A largely helical site that mixes lysines and acidic residues with small nonpolar patches poses a chemical problem: a binder must cover the greasy spots without stranding the charges beside them. The target here was an EexN family lipoprotein from Serratia fonticola, and the binder was a nanobody. Every structure and change in binding described below was predicted by computation, and none was measured.

Target sequence: MKLKVMLLIISSILISGCGEEEVKSKQWWIEHPEETVNKYLECKKSGKDTPNCRNISDASIHLSKIHEPMKRIAKEEADKIKKDRGL

Starting nanobody: QVQLQESGGGLVQAGGSLRLSCAGSGRTSSIDPMAWFRQAPGKEREFVSSISWNGGTTVYRDSVKGRFTIARDNAANAVYLQMNSLKPEDTAVYYCAAYDDDTNSLYWGQGTQVTVSS

Folding the sequences together gives this model.
């Protein structure tokens, strides 16, 4: 098995692996608030309806009550449309 | 490319209730901040309510607080406005809006008429 074949196999595996993320529960996301904040922003920007993004959305409702960065982000979102129209 | 379609408007007596729905379609509509606006004849369009992407944080104009409730369902790609204790001054065309942070612009639905008779 030559090194070139090994590199191609590794590259193919890495490319395939980058697109498939392990699904984590709502509770897991609640317990990892910094990761949840980052993924929340990613899910919102991408617009993709994935199991993780649904679980993150549910977890972020809880985190908005107890985790100040998430509370601030959600409040800024809700306020943005009002402020943009000068209300 | 976000398309918004409102429904649930109609004629109702003062003190009554209506529930408005806004169905979103397109590539990214379920993640944008969403809101309701309204426009009465001869008046400027005004903010009514808005809701965060996760659905947990809401904003209301003062005149509707305690009477109107906004909600969203990202799985259904929809936003709702429950309107209770309706007054004649709530008569307007109600518009669903979604905010796109990338373009700093709003997408609008076609509107649904709410008429509150006394």

Numbering runs sequentially along each chain, without an antibody numbering scheme. Mutations were always in the binder, whose loops are called CDR1, CDR2 and CDR3. Each trial was compared with the working design, meaning the best one found up to that point.

## Trial 1: W53S and L106Y

In CDR2, W53 lay against target Y40, C43, K44 and S57, and its backbone hydrogen-bonded to E77. In CDR3, L106 touched target I81 and R85. With W53S and L106Y, the binder was predicted to hold the target far more loosely. No reliable complex emerged. Serine probably left much of the tryptophan's patch uncovered, but either mutation could have been responsible.

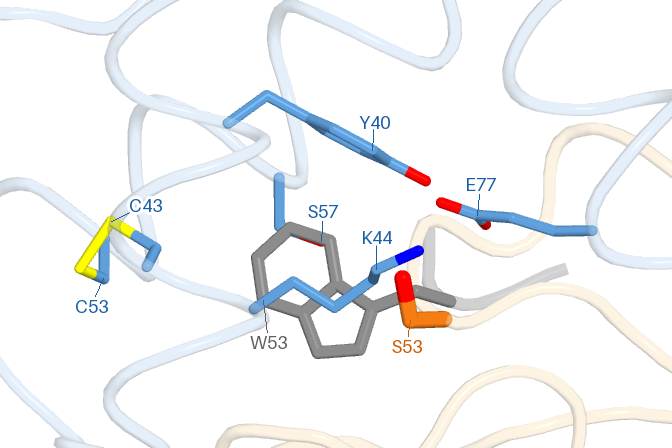
W53S is laid onto the earlier pose near target Y40, C43 and K44, with the old side chain gray, the new one orange and target residues blue. These views use one predicted model apiece and draw its polar contacts as dashes; the text goes by what most predictions agree on, which may be fewer bonds.

## Trial 2: M34Y and S52N

M34 in CDR1 only grazed target I81, while S52 in CDR2 rested on target A74. Predicted binding under M34Y and S52N improved, and this became the working design.

Y34 made no consistent target contact, but N52 hydrogen-bonded to target E77, and binder D32 gained a salt bridge to target K80. Binder W53 lost its backbone bond to E77, and binder T57 left target K75. An amide reaches farther than serine's hydroxyl and can donate to a carboxylate, a plausible benefit, although the two mutations were not tested separately.

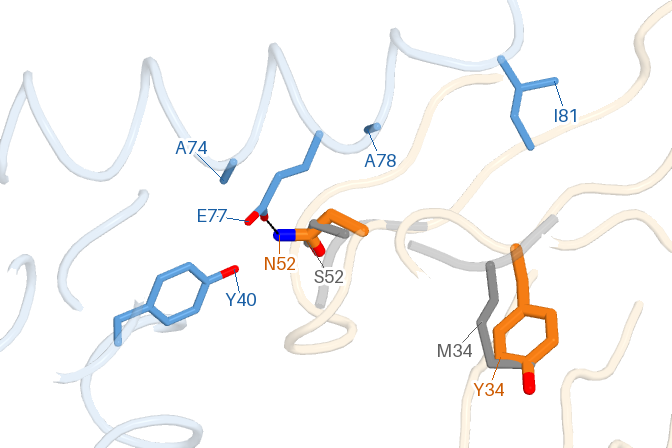
S52N and M34Y are shown with target A74, E77, A78 and I81.

## Trial 3: G56P

G56 in CDR2 lightly brushed target I61. Against the working design, G56P was computed to be far weaker, and its placement was uncertain. Glycine permits backbone angles that proline forbids, so the mutation may have distorted the loop.

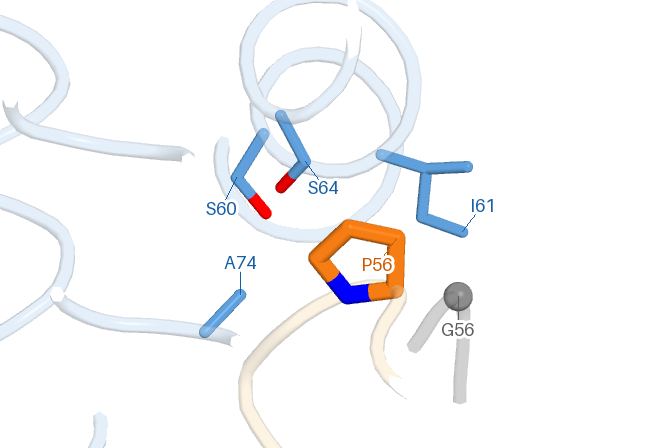
G56P is laid onto the earlier pose beside target S60, I61 and S64.

## Trial 4: W53R

Binder W53 covered target Y40, C43 and K44. As a result of W53R, predicted affinity fell sharply, and no dependable binding geometry was found. Arginine is long but lacks tryptophan's broad aromatic face, and its positive charge probably sat poorly near K44.

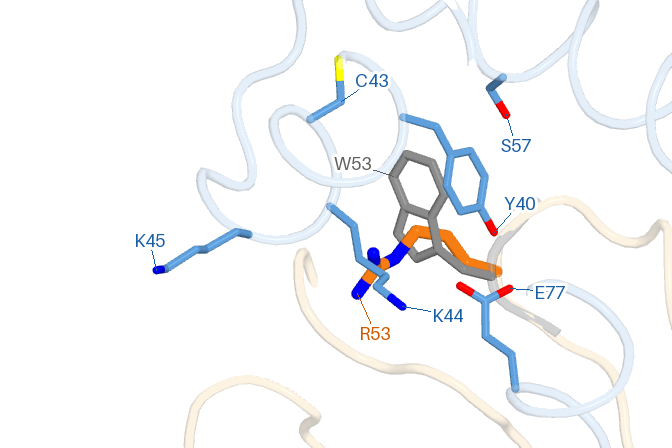
W53R is laid onto the earlier pose near target Y40, C43 and K44.

## Trial 5: N52T and W53R

Binder N52 hydrogen-bonded to target E77, next to W53 on the target's Y40, C43 and K44. Carrying N52T and W53R, the nanobody was expected to bind much more loosely and could not be placed with confidence. W53R alone had done the same, so this revealed little about threonine.

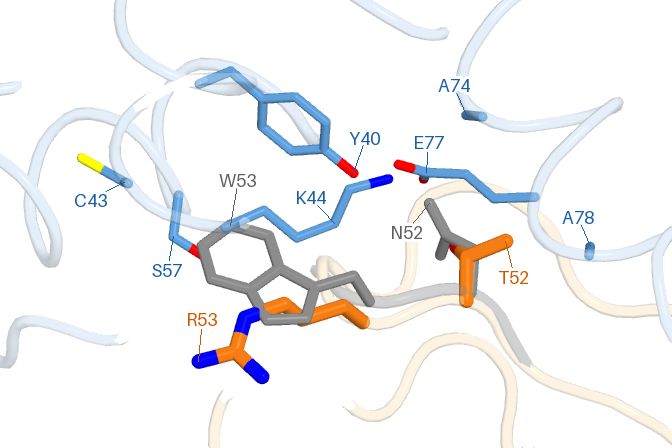
W53R and N52T are laid onto the earlier pose with target Y40, K44 and E77.

## Trial 6: P33E

P33 in CDR1 nestled against target K80 and I81. Modelled binding under P33E was severely impaired, with no trustworthy arrangement of the chains. A glutamate might seem a good partner for K80, but it probably brought charge against nonpolar I81 while giving up proline's rigidity.

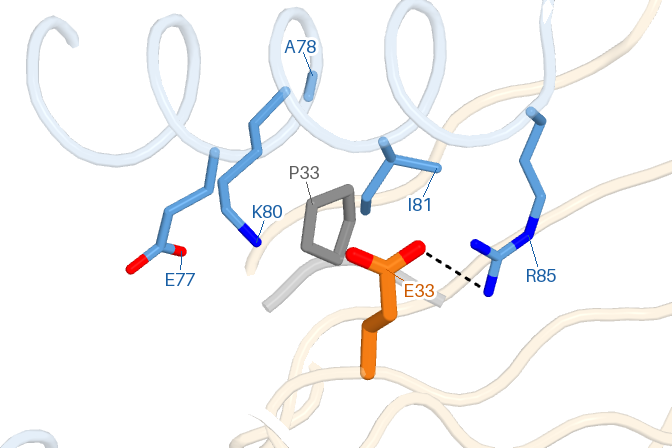
P33E is shown with target E77, K80 and I81.

## Trial 7: N52W

Binder N52 supplied a hydrogen bond to target E77. Compared with the working design, N52W was predicted to be much weaker, and the complex was unresolved. The bulky ring probably could not fit where the small amide had approached the helix.

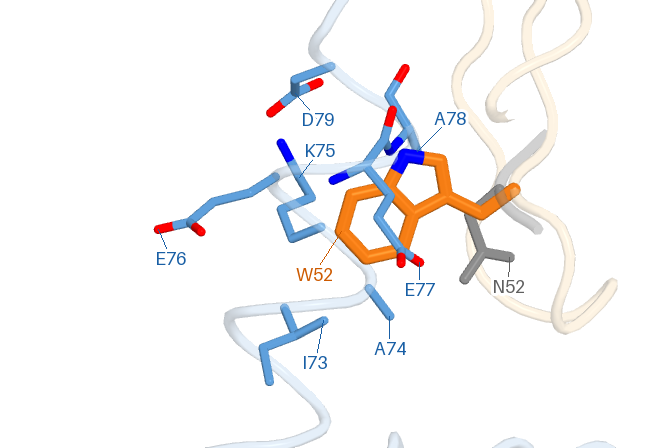
N52W is laid onto the earlier pose beside target A74, E77 and A78.

## Trial 8: P33Y

Binder P33 sat on target K80 and I81. With P33Y, computed affinity dropped steeply, and no credible pose remained. Tyrosine is uncharged, so charge alone could not explain both substitutions here. Proline's compact shape or its hold on the backbone seemed a likelier requirement.

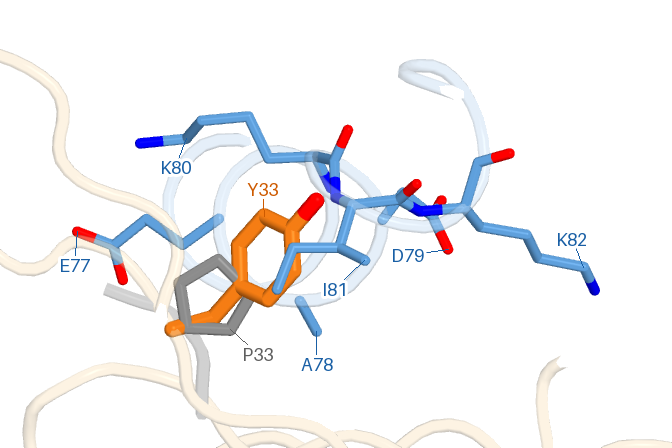
P33Y is laid onto the earlier pose near target E77, K80 and I81.

## Trial 9: W53Q and D101L

W53 leaned on target Y40, C43 and K44, while D101 in CDR3 formed salt bridges with target K44 and K80. The W53Q and D101L variant was predicted to bind far less tightly and had no well-defined position. Both an aromatic surface and a negative charge were removed, and their costs could not be separated.

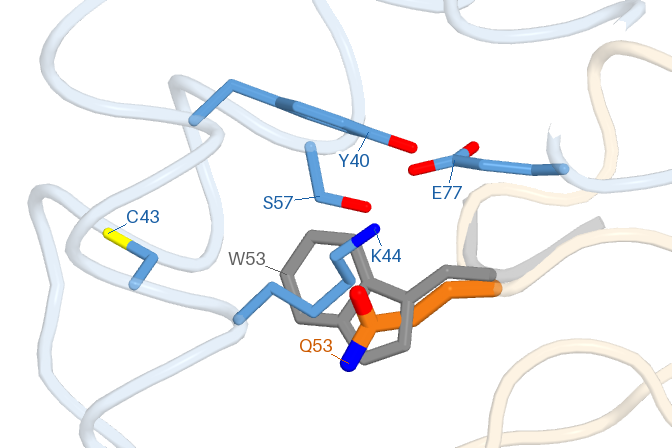
W53Q is laid onto the earlier pose near target Y40, C43 and K44.

## Trial 10: T57I

T57 in CDR2 made only glancing contact with target A74 and A78. Predicted binding under T57I was greatly impaired.

The binder shifted, with I57 against target Y40, S64 and A74, and binder N52 and W53 hydrogen-bonding to Y40. N52 lost target E77, while binder D32 and P33 both lost target K80. The larger, greasier side chain apparently gained local contact at the expense of more valuable interactions.

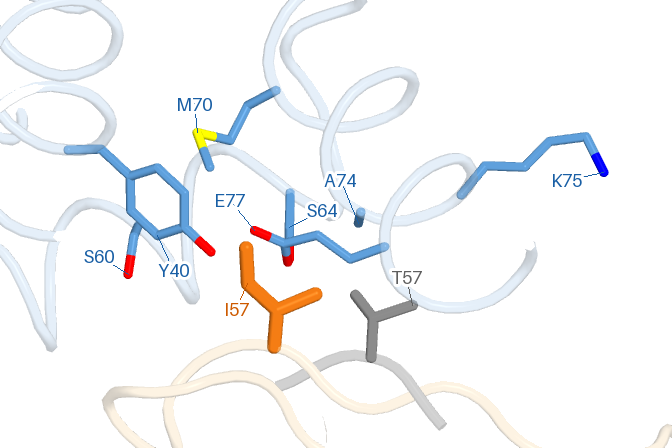
T57I is shown with target Y40, S64 and A74.

## Trial 11: S50T

S50 in CDR2 had hydrogen-bonded to the backbone of target A78 in the starting design, but now had no steady partner. Against the working design, S50T was computed to be far stronger, and it was carried forward.

T50 both hydrogen-bonded to the A78 backbone and pressed against that residue, and binder Y99 gained contact with target D84. Threonine keeps serine's hydroxyl and adds a methyl group, which probably filled a small gap and held the hydroxyl in position.

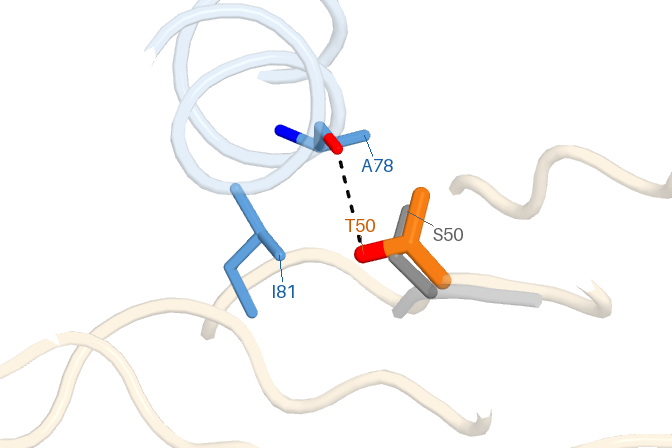
S50T is shown with target A78 and I81.

## Trial 12: S29P

S29 in CDR1 skimmed target K44 and G47. Following S29P, expected affinity decreased greatly. P29 still only brushed those residues, along with target S46, and binder Y99 lost target D84. These small changes did not readily explain so large an effect.

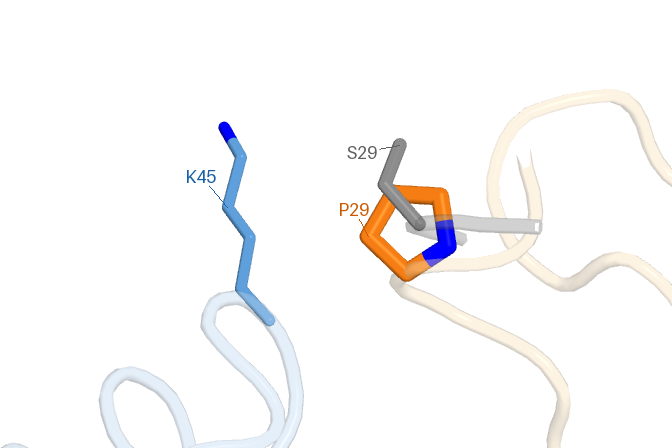
S29P is shown near target K45, with the old binder laid onto the new pose.

## Trial 13: P33Y

With T50 in place, binder P33 touched target E77, K80 and I81. Given P33Y, this binder was predicted to bind much more loosely, again without a reliable pose. The improvement at position 50 apparently did nothing to accommodate a large ring here.

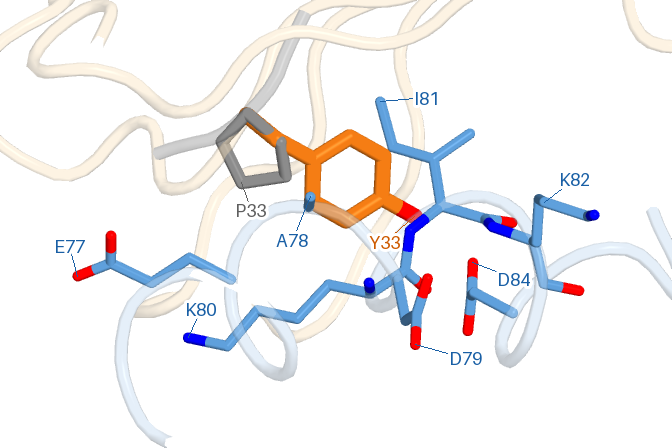
P33Y is laid onto the earlier pose beside target E77, K80 and I81.

## Trial 14: T57I

Binder T57 now rested on target A74. Modelled binding under T57I was heavily impaired. I57 touched target S64 and A74, binder A97 reached target I81, and binder N52 and W53 hydrogen-bonded to target Y40. As before, N52 lost target E77, and binder D32 and P33 lost target K80. The repetition suggested that those contacts mattered more than their replacements.

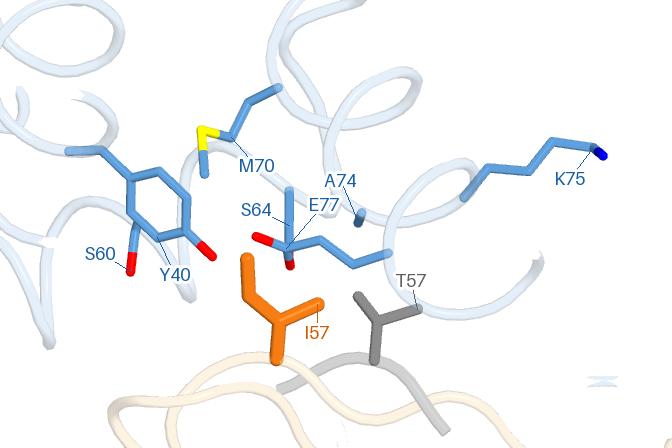
T57I is shown among target Y40, S64, A74 and E77.

## Trial 15: Y34F and A35G

In CDR1, Y34 was at the fringe of target I81, and A35 sat directly against it. Relative to the working design, Y34F with A35G was predicted to be far weaker, with no convincing complex. Glycine may have opened a gap over I81 and loosened the backbone, though the lost tyrosine hydroxyl could also have mattered.

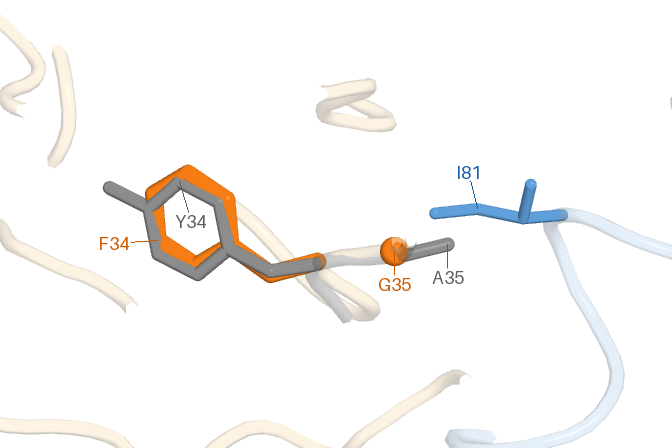
Y34F and A35G are laid onto the earlier pose near target I81.

## Trial 16: N54F and Y99I

N54 in CDR2 touched target Y40 and I61 and hydrogen-bonded to S60. Y99 in CDR3 spanned target K80, I81 and D84. With N54F and Y99I, computed affinity fell a long way, and the binder's position became uncertain. Phenylalanine cannot replace the amide's hydrogen bond, and isoleucine has less reach than tyrosine; either might have contributed.

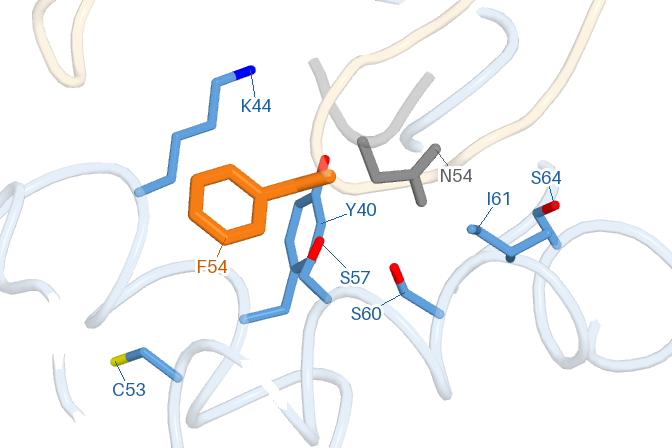
N54F is shown with target Y40, S60 and I61.

## Trial 17: P33V and L106I

Binder P33 met target E77, K80 and I81, and binder L106 also touched I81. With P33V and L106I, the nanobody was expected to bind far more loosely, and no dependable pose was found. Both mutations kept nonpolar character but introduced branching next to the backbone, suggesting that shape mattered at one or both positions.

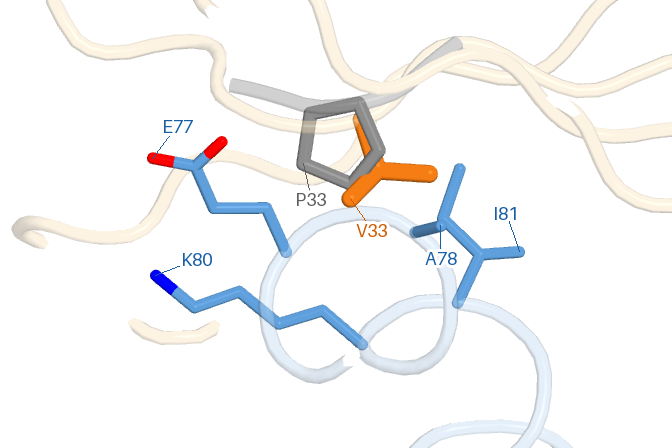
P33V is laid onto the earlier pose with target E77, K80 and I81.

## Trial 18: V59P and A97L

V59 in CDR2 lay at the edge of target D79 and K82, and A97 in CDR3 just reached target I81. Predicted binding under V59P and A97L was badly impaired, leaving the complex ill defined. Proline may have disrupted the binder's strand, or leucine may have crowded its neighbors.

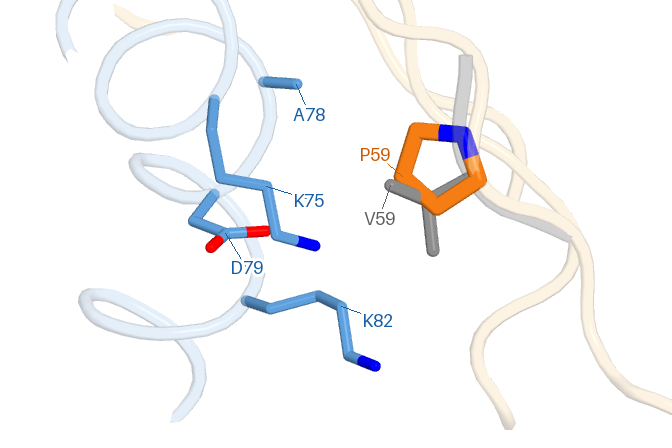
V59P is laid onto the earlier pose near target D79 and K82.

## Trial 19: N52T

Binder N52 fitted against target A74, E77 and A78 and hydrogen-bonded to E77. Beside the working design, N52T was computed to be much weaker. T52 still touched E77 and A78 but lost A74 and the hydrogen bond, and binder D32 lost its salt bridge to target K80. Threonine was probably too short to do the amide's job.

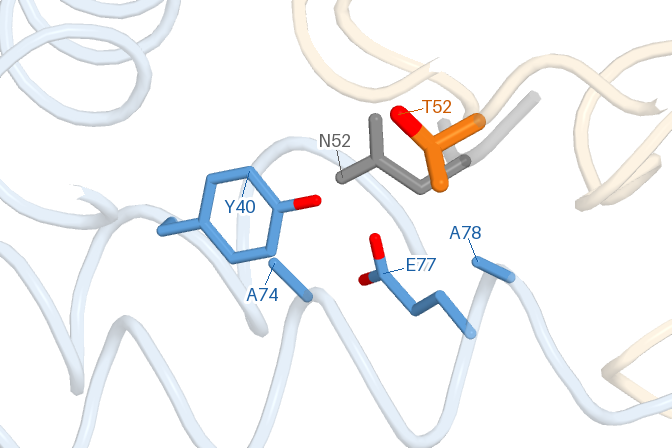
N52T is shown with target A74, E77 and A78.

## What the target wanted

The best design came from trial 11 and carried M34Y, S50T and S52N. It was predicted to bind far better than the starting nanobody, with a confidently modelled interface.

Final sequence: QVQLQESGGGLVQAGGSLRLSCAGSGRTSSIDPYAWFRQAPGKEREFVSTINWNGGTTVYRDSVKGRFTIARDNAANAVYLQMNSLKPEDTAVYYCAAYDDDTNSLYWGQGTQVTVSS

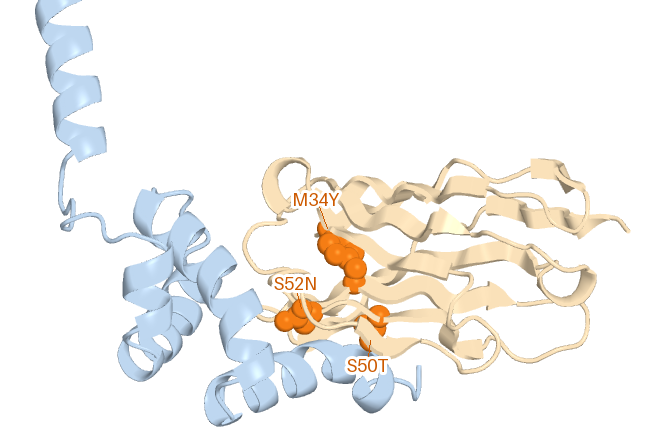
The final complex shows the target in pale blue and the binder in pale orange, with side chains that differ from the start as orange spheres.

The predictions favored small, well-fitted polar side chains against the target helix: threonine at binder position 50 for A78, and asparagine at 52 for E77. They also favored keeping tryptophan at 53 over target Y40, C43 and K44, and proline at 33 against K80 and I81.

Other parts of the modelled interface were never tested singly. Binder A35, F37, Y99 and L106 gathered nonpolar surface around target I81, binder F47 met target K82, and binder N54 hydrogen-bonded to target S60. The acidic binder residues D32 and D101 paired with target K44 and K80, although D32 also lay close to the like-charged E77.

The predictions argued against a positive charge at binder position 53, bulk at 33 or 52, a negative charge at 33, isoleucine at 57, and new prolines at 29 or 56. Above all, they disfavored extra contact that came at the cost of the hydrogen bond to target E77 and the salt bridge from binder D32 to target K80.